# Minibinder design against a lactoylglutathione lyase family enzyme

The surface this binder covers is made up of one face of a helix, a short strand and neighboring loops, where exposed backbone and acidic side chains lie among leucines and prolines. It belongs to a catechol 2,3-dioxygenase-like lactoylglutathione lyase family enzyme from Betaproteobacteria. The binder, 84 residues long, meets it with its second and third helices. All structures and effects on binding described here are computed predictions, not laboratory measurements.

Target sequence: MACQAFRSRSETKLTLQTPLQLQFSHIGLYVTDLARMAGFYKRALRFTQTDAGDLGPVQLVFLSRDPSEHHQLVLATGRPADMAFNVVNQLSFRVPDVATLRAFHDRLLAEGASEMLPVTHGNAVSVYCRDPEGNRLELFMDTPWYCEQPLREPIDLAQSDEAILAQAEAIAKRFPKFMSRAQWQAEVTRRMQEDQHG

Starting binder sequence: MNPRAERFLKAAKRLIERYEKFLEERADDEESKEFLERFKRNAESYLEFFREEAKNGDGPSAEQLYKAMRYDLRSLVRLFRRRR

Structure prediction before any mutation:
């Protein structure tokens, strides 16, 4: 039986290996009022209920906006009615542009969200609010910019799309490490590849 | 304290007070009382931001905050009226 000779150590350079695959899939929330909370996410954020049922004493509703994911959000009964503290600080949802962000802001307000707050982070324009049980939500869109975080400044979404983006740019330019989003992505790509390969 | 930010804070308080009075006079069932409480929570959230702007902000930020608040509170009052 013939053995194949291996190359010397100097010729055996580290080759990049395919990184271990991991993708965020979904989150579960305990709720006090399942019907109210499921209704909110269906109407305000246009989730589709994909399934519902009982698992012993727990009632579940499964919600998604992506047909490749049976659920992106699962609601489960069992949250105490007097629970004021949220262990998860916020749930965040990305939208593609200002027009979509504005549309969801209005839907959220109409459907019972509270503590609405539109802001810019320079690298994003966001709407924060609370769902009917007080969980903090953020809807946001990316801007073409990056600046050092954290940064948060109020912004009026009733302005034109151009004015909103110009304001986000102007604020981002006053903060450290201002650059285009593309430049930031190029710089961070090298770091993320290194961390994922090892 | 920034004088322009102070003017917007005063304007915000007056607008909140006017709408709050309108809603209080008409909140006569559990659903409308819950709506009034939601209005108050939104208004107080904005006022907290105004207090932060009064300490550290500038006039343009206060104006942006006032306009955002006004839009939301007007929208809530309009939603309340639709339910009549």
């Amino acid at each position: 039986m013939a053995c194949q000779a291996f190359r010397s150590r100097s010729e055996t350079k580290l080759t990049l290996q395919t990184p271990l695959q991991l993708q965020f899939s979904h989150i579960g929330l305990y709720v006090t009022d399942l019907a109210r909370m499921a209704g909110f996410y269906k109407r305000a954020l246009r989730f589709t209920q994909t399934d519902a049922g009982d698992l012993g004493p727990v009632q579940l509703v499964f919600l998604s906006r992506d047909p490749s994911e049976h659920h992106q959000l699962v609601l489960a009964t069992g949250r105490p009615a007097d629970m004021a503290f949220n262990v998860v600080n916020q749930l965040s949802f990305r939208v593609p542009d200002v027009a979509t962000l504005r549309a969801f802001h209005d839907r959220l307000l109409a459907e019972g969200a509270s503590e609405m707050l539109p802001v810019t982070h320079g690298n994003a324009v966001s709407v924060y609010c609370r769902d009917p049980e007080g969980n903090r939500l953020e809807l946001f869109m990316d801007t073409p910019w990056y600046c050092e975080q954290p940064l948060r400044e109020p912004i009026d979404l009733a302005q034109s799309d151009e004015a909103i983006l110009a304001q986000a740019e102007a604020i981002a330019k006053r903060f450290p490490k201002f650059m285009s989003r593309a430049q930031w992505q190029a710089e961070v790509t090298r770091r993320m590849q290194e961390d994922q390969h090892g | 304290m920034n004088p322009r930010a102070e003017r917007f804070l005063k304007a915000a308080k007056r607008l909140i007070e006017r709408y709050e009075k309108f809603l209080e006079e008409r909140a006569d069932d559990e659903e409308s009382k819950e709506f009034l409480e939601r209005f108050k929570r939104n208004a107080e959230s904005y006022l907290e931001f105004f207090r932060e702007e009064a300490k550290n902000g500038d006039g343009p930020s206060a104006e942006q905050l006032y306009k955002a608040m006004r839009y939301d509170l007007r929208s809530l009052v309009r939603l309340f009226r639709r339910r009549r």

Every substitution is in the binder. Each mutant is built from the running best, initially the starting design, and compared with it.

## 1. E to L at position 34, D to E at position 72, L to A at position 79

These three substitutions are modeled together, and they appear to leave binding about the same. In helix 2, L34 gives up the salt bridge to target R36, and in helix 3, A79 no longer reaches target A110. The longer E72 keeps the hydrogen bond to target H105 and shifts its packing from target L109 to H105, M116 and P118. Gains and losses may cancel, or each may be small. The starting design is kept.

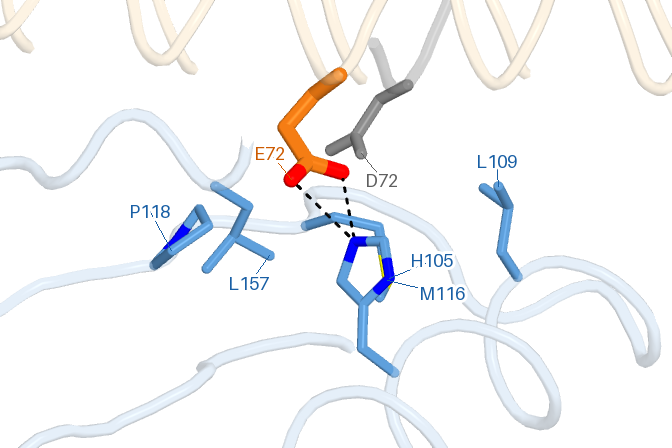
D to E at position 72, with the old side chain in gray, the new one in orange and target H105, L109, M116, P118 and L157 in blue. Only one of the repeated predictions is pictured each time, with dashes for its possible hydrogen bonds; the text goes by what most predictions agree on, which may be fewer bonds.

## 2. A to P at position 68

The change is A to P at position 68, and the predicted verdict is strongly destabilizing for binding. Binder A68 sits within helix 3, against target P118, and the mutant cannot be placed reliably on the target. Proline lacks the amide hydrogen that a helix needs, so it probably distorts a segment carrying much of the interface.

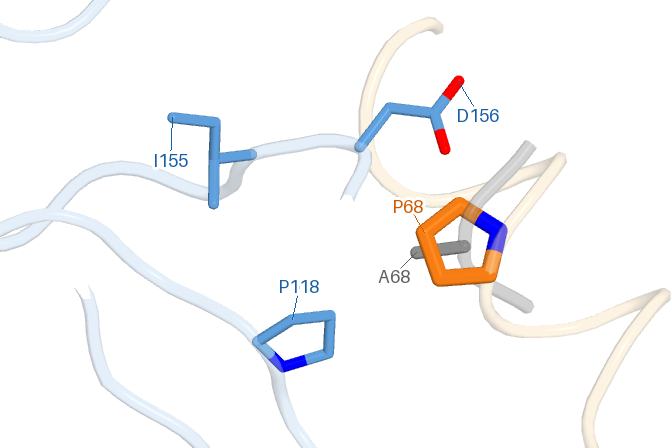
A to P at position 68, with target P118, I155 and D156.

## 3. E to M at position 34

The mutant with E to M at position 34 is expected to bind about as well as the running best. Methionine only grazes target R36, where glutamate forms a salt bridge. Together with mutant 1, this suggests that the bridge adds little, as is common for charge pairs exposed to water. E34 stays.

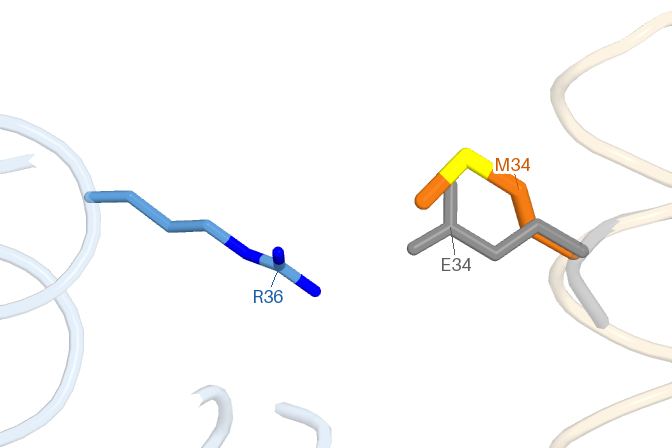
E to M at position 34, with target R36.

## 4. Y to F at position 71

Introduced into this binder, Y to F at position 71 is a large setback for predicted binding. In helix 3, Y71 lies against target H105 and D106 and hydrogen bonds to D106. Phenylalanine keeps the ring and lacks only the hydroxyl, yet no dependable binding arrangement emerges. The hydroxyl's bond to the target carboxylate therefore seems to help anchor the starting design.

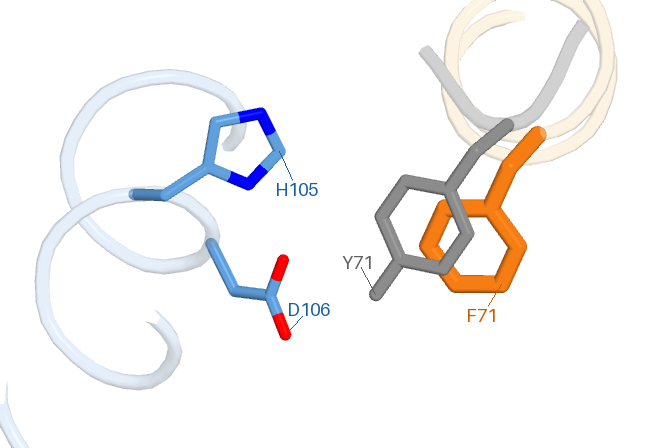
Y to F at position 71, laid onto the earlier design's pose, with target H105 and D106.

## 5. R to H at position 41, F to W at position 49, K to Q at position 67

With these three substitutions, predicted binding holds. In helix 2, H41 packs against and hydrogen bonds to target E115, whereas arginine only brushes target S114. The larger W49 keeps target L117 and also reaches R152 and P154, while Q67 in helix 3 rests on target D156 as lysine does. The added contacts bring no clear benefit, for no evident reason, and none of the substitutions is carried forward.

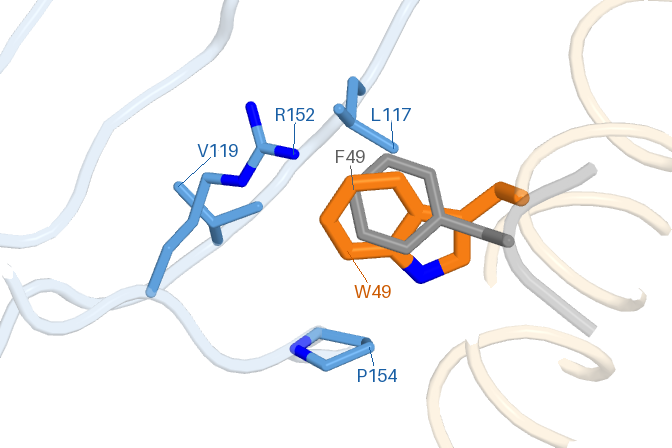
F to W at position 49, with target L117, V119, R152 and P154.

## 6. Q to H at position 64, L to I at position 65, K to Y at position 67

Modeled as a set, these helix 3 substitutions appear to impair binding severely. The original residues all meet one target loop: Q64 and L65 touch target P154, K67 touches target D156, and Q64 hydrogen bonds to target Q159 and the D156 backbone. The mutant has no trustworthy placement, so its contacts cannot be read and no single substitution can be blamed.

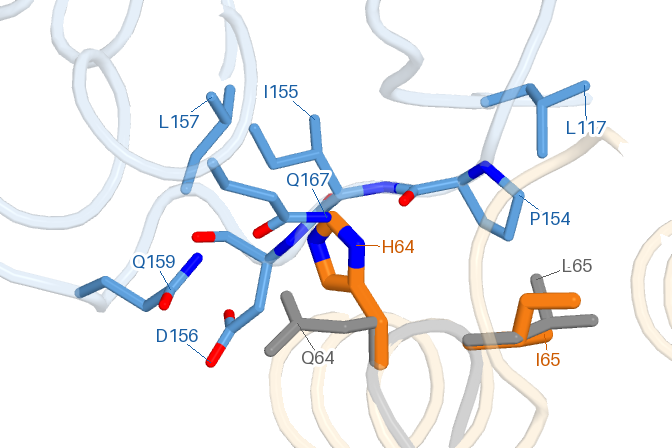
Q to H at position 64 and L to I at position 65, laid onto the earlier design's pose, with target residues including P154, D156 and Q159.

## 7. F to I at position 49, A to V at position 68, L to V at position 76

The computed verdict on these three substitutions is strongly destabilizing for binding. Binder F49, A68 and L76 cover target L117, P118 and L109, respectively, and once they are replaced the binder's position becomes uncertain. All the new side chains are nonpolar but beta-branched, a shape that helices accommodate less readily. Poorer helices, lost reach or crowding at position 68 could each contribute.

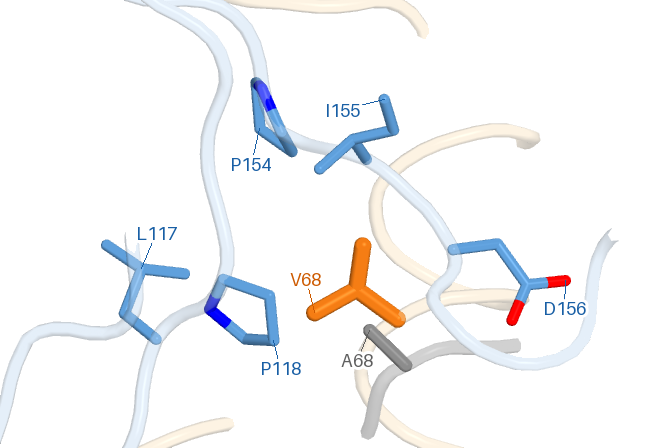
A to V at position 68, with target L117, P118, P154, I155 and D156.

## 8. N to T at position 42

Set against the running best, the mutant with N to T at position 42 is predicted to bind tighter. In helix 2, asparagine touches target S114 and hydrogen bonds to the backbone of E115 and M116, while threonine keeps only the E115 bond. The benefit may come from how its neighbors settle: binder R38 gains a hydrogen bond to the target G112 backbone, R41 meets target S114, and Y46 meets target P118. This mutant becomes the running best.

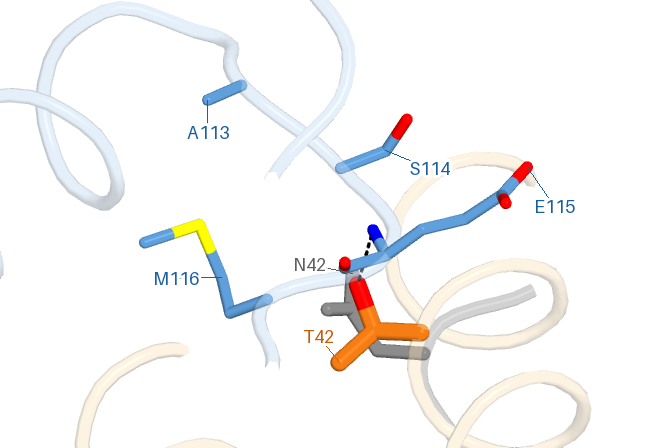
N to T at position 42, with target A113, S114, E115 and M116.

## 9. Q to N at position 64

In the new running best, Q to N at position 64 is a setback for modeled binding. Glutamine lies on target P154 and hydrogen bonds to Q159 and the D156 backbone. Asparagine, one carbon shorter, trades these for a hydrogen bond to target Q167, and some helix 2 packing also disappears. The shorter amide probably holds the loop less well in this setting, and Q64 is retained.

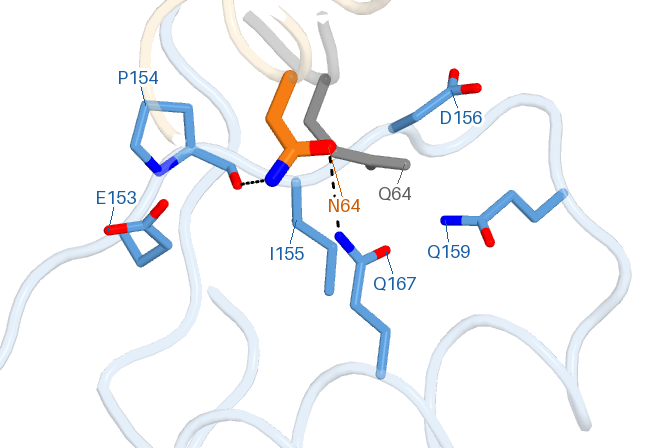
Q to N at position 64, with target residues including P154, D156, Q159 and Q167.

## 10. R to I at position 38

With R to I at position 38, predicted binding worsens sharply. From helix 2, arginine hydrogen bonds to the backbone of target L109, G112 and A113, where a helix ends and leaves carbonyl groups available. Isoleucine still touches target G112, but its side chain cannot donate hydrogen bonds, which likely explains the loss.

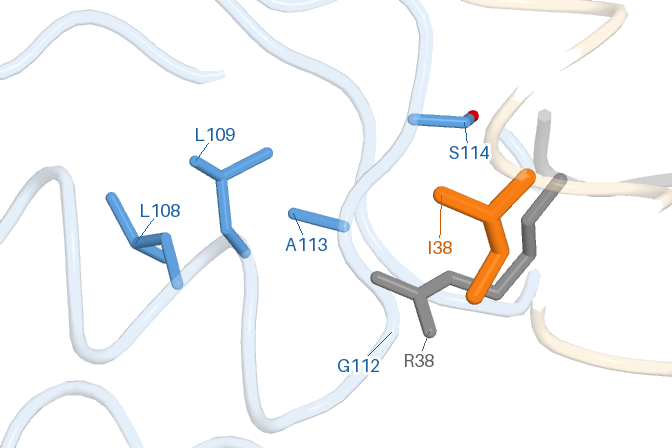
R to I at position 38, with target L108, L109, G112, A113 and S114.

## 11. L to F at position 65

What is modeled here is L to F at position 65, and it appears to impair binding greatly. Binder L65 fits against target P154, but with phenylalanine no convincing complex forms. A rigid, bulky ring may not fit the space between helix 3 and the target loop.

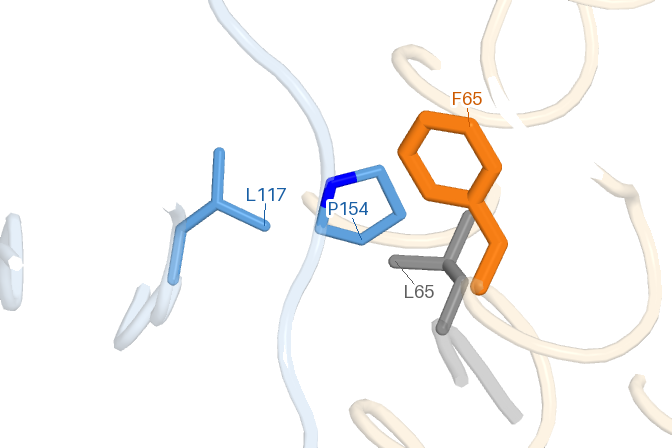
L to F at position 65, with target L117 and P154.

## 12. Q to D at position 64

For Q to D at position 64, the predicted verdict is destabilizing for binding. Like asparagine in mutant 9, aspartate hydrogen bonds to target Q167 and loses glutamine's hold on P154, D156 and Q159. It also brings a negative charge close to target D156, while binder E53 sits near target E153. Repulsion from this acidic loop plausibly adds to the cost.

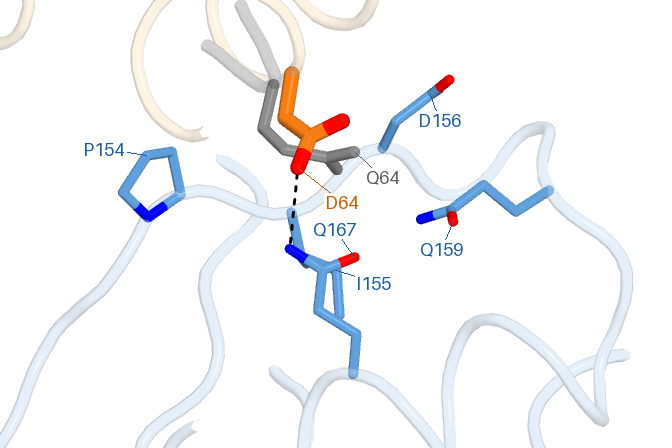
Q to D at position 64, with target P154, I155, D156, Q159 and Q167.

## 13. E to G at position 52, Q to N at position 64, D to V at position 72

Compared with the running best, this triple mutant is expected to bind tighter. In helix 2, G52 gives up a salt bridge to target R152. This time N64 stays on target P154 and hydrogen bonds to E153. V72 exchanges aspartate's contacts with target H105 and L109 for nonpolar packing against target M116 and P118.

Since N64 alone is unfavorable, the gain presumably depends on its companions. Valine on a hydrophobic patch is a reasonable explanation, but no mutant isolates it. All three substitutions join T42 in the running best.

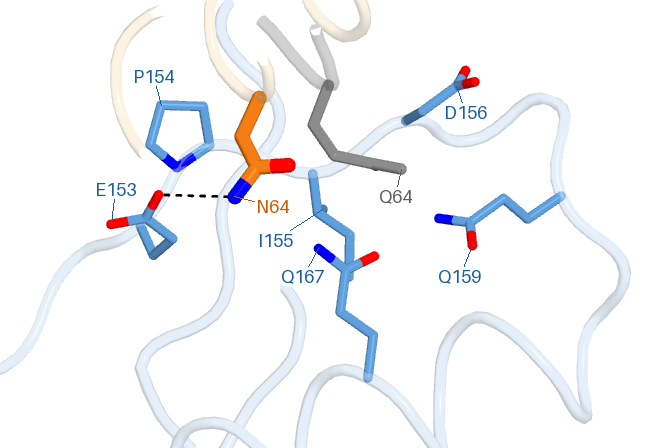
Q to N at position 64, with target residues including E153, P154 and D156.

## 14. Y to L at position 46

Introduced into helix 2, Y to L at position 46 is a setback for computed binding. Tyrosine covers target M116 and L117 and hydrogen bonds to the M116 backbone, whereas leucine retains only the L117 contact. Binder F49 and A68 pick up packing around target P154, apparently too little to compensate, so Y46 stays.

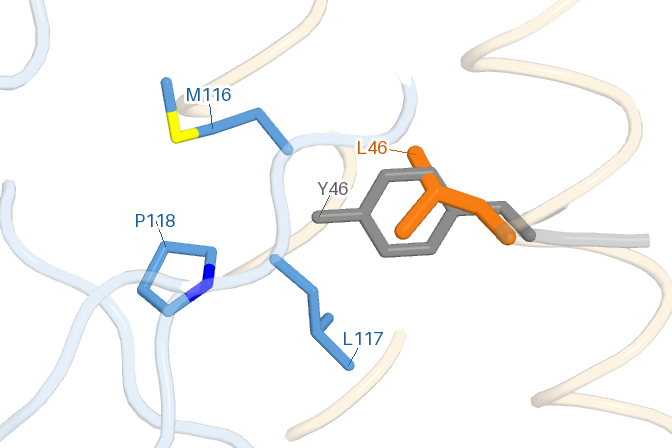
Y to L at position 46, with target M116, L117 and P118.

## 15. L to I at position 79

With L to I at position 79, predicted binding improves. Near the end of helix 3, isoleucine keeps leucine's contacts with target L109 and A110 and adds D106. The two side chains are the same size, so the different branching probably fits the target helix more closely. The substitution is carried forward.

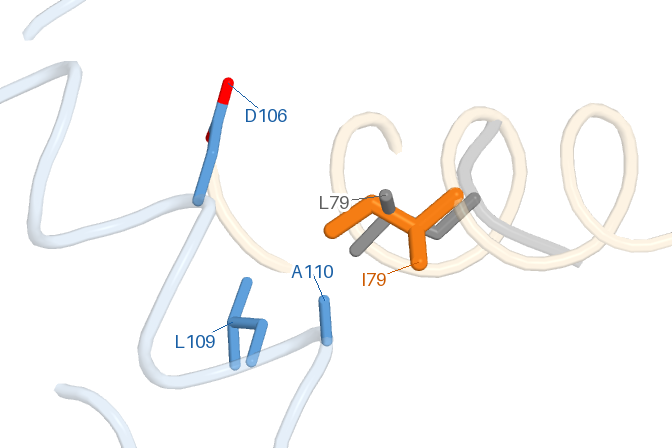
L to I at position 79, with target D106, L109 and A110.

## Final design and what the target favors

Mutant 15 is the overall best and is predicted to bind far better than the starting design. It carries T42, G52, N64, V72 and I79.

Final binder sequence: MNPRAERFLKAAKRLIERYEKFLEERADDEESKEFLERFKRTAESYLEFFRGEAKNGDGPSAENLYKAMRYVLRSLVRIFRRRR

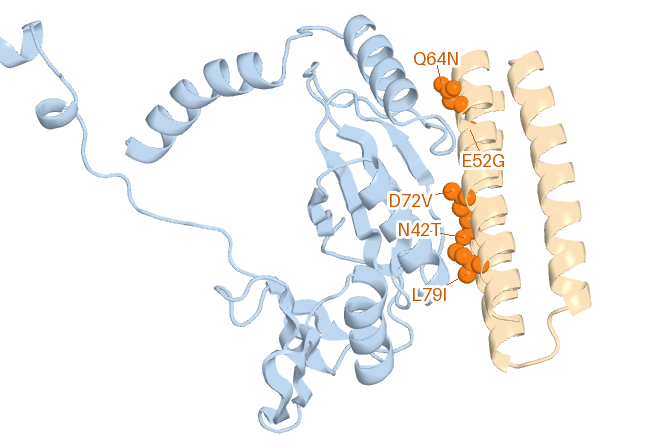
The whole final complex, with the target in pale blue, the binder in pale orange and side chains that differ from the start as orange spheres.

On binder helix 2, the predictions favor side chains that can hydrogen bond to exposed target backbone: threonine at 42 for target E115, tyrosine at 46 for target M116, and arginine at 38, although in the final complex R38 only packs against target G112. An aromatic residue at 49 covers target L117, while the salt bridge from position 34 appears dispensable.

On helix 3, they favor closely fitting nonpolar residues: leucine at 65 against target P154, and leucine at 76 and isoleucine at 79 against the target helix around L109. Valine at 72 and asparagine at 64 are supported only together with G52; without those companions, glutamine is preferred at 64. Position 71 favors tyrosine over phenylalanine, though its early hydrogen bond to target D106 is absent from the final complex, where it lies against target H105, L157 and A158.

The predictions argue against proline in place of A68, a bulky ring at 65, an acid at 64 facing the acidic loop, and purely aliphatic replacements at 38 or 46.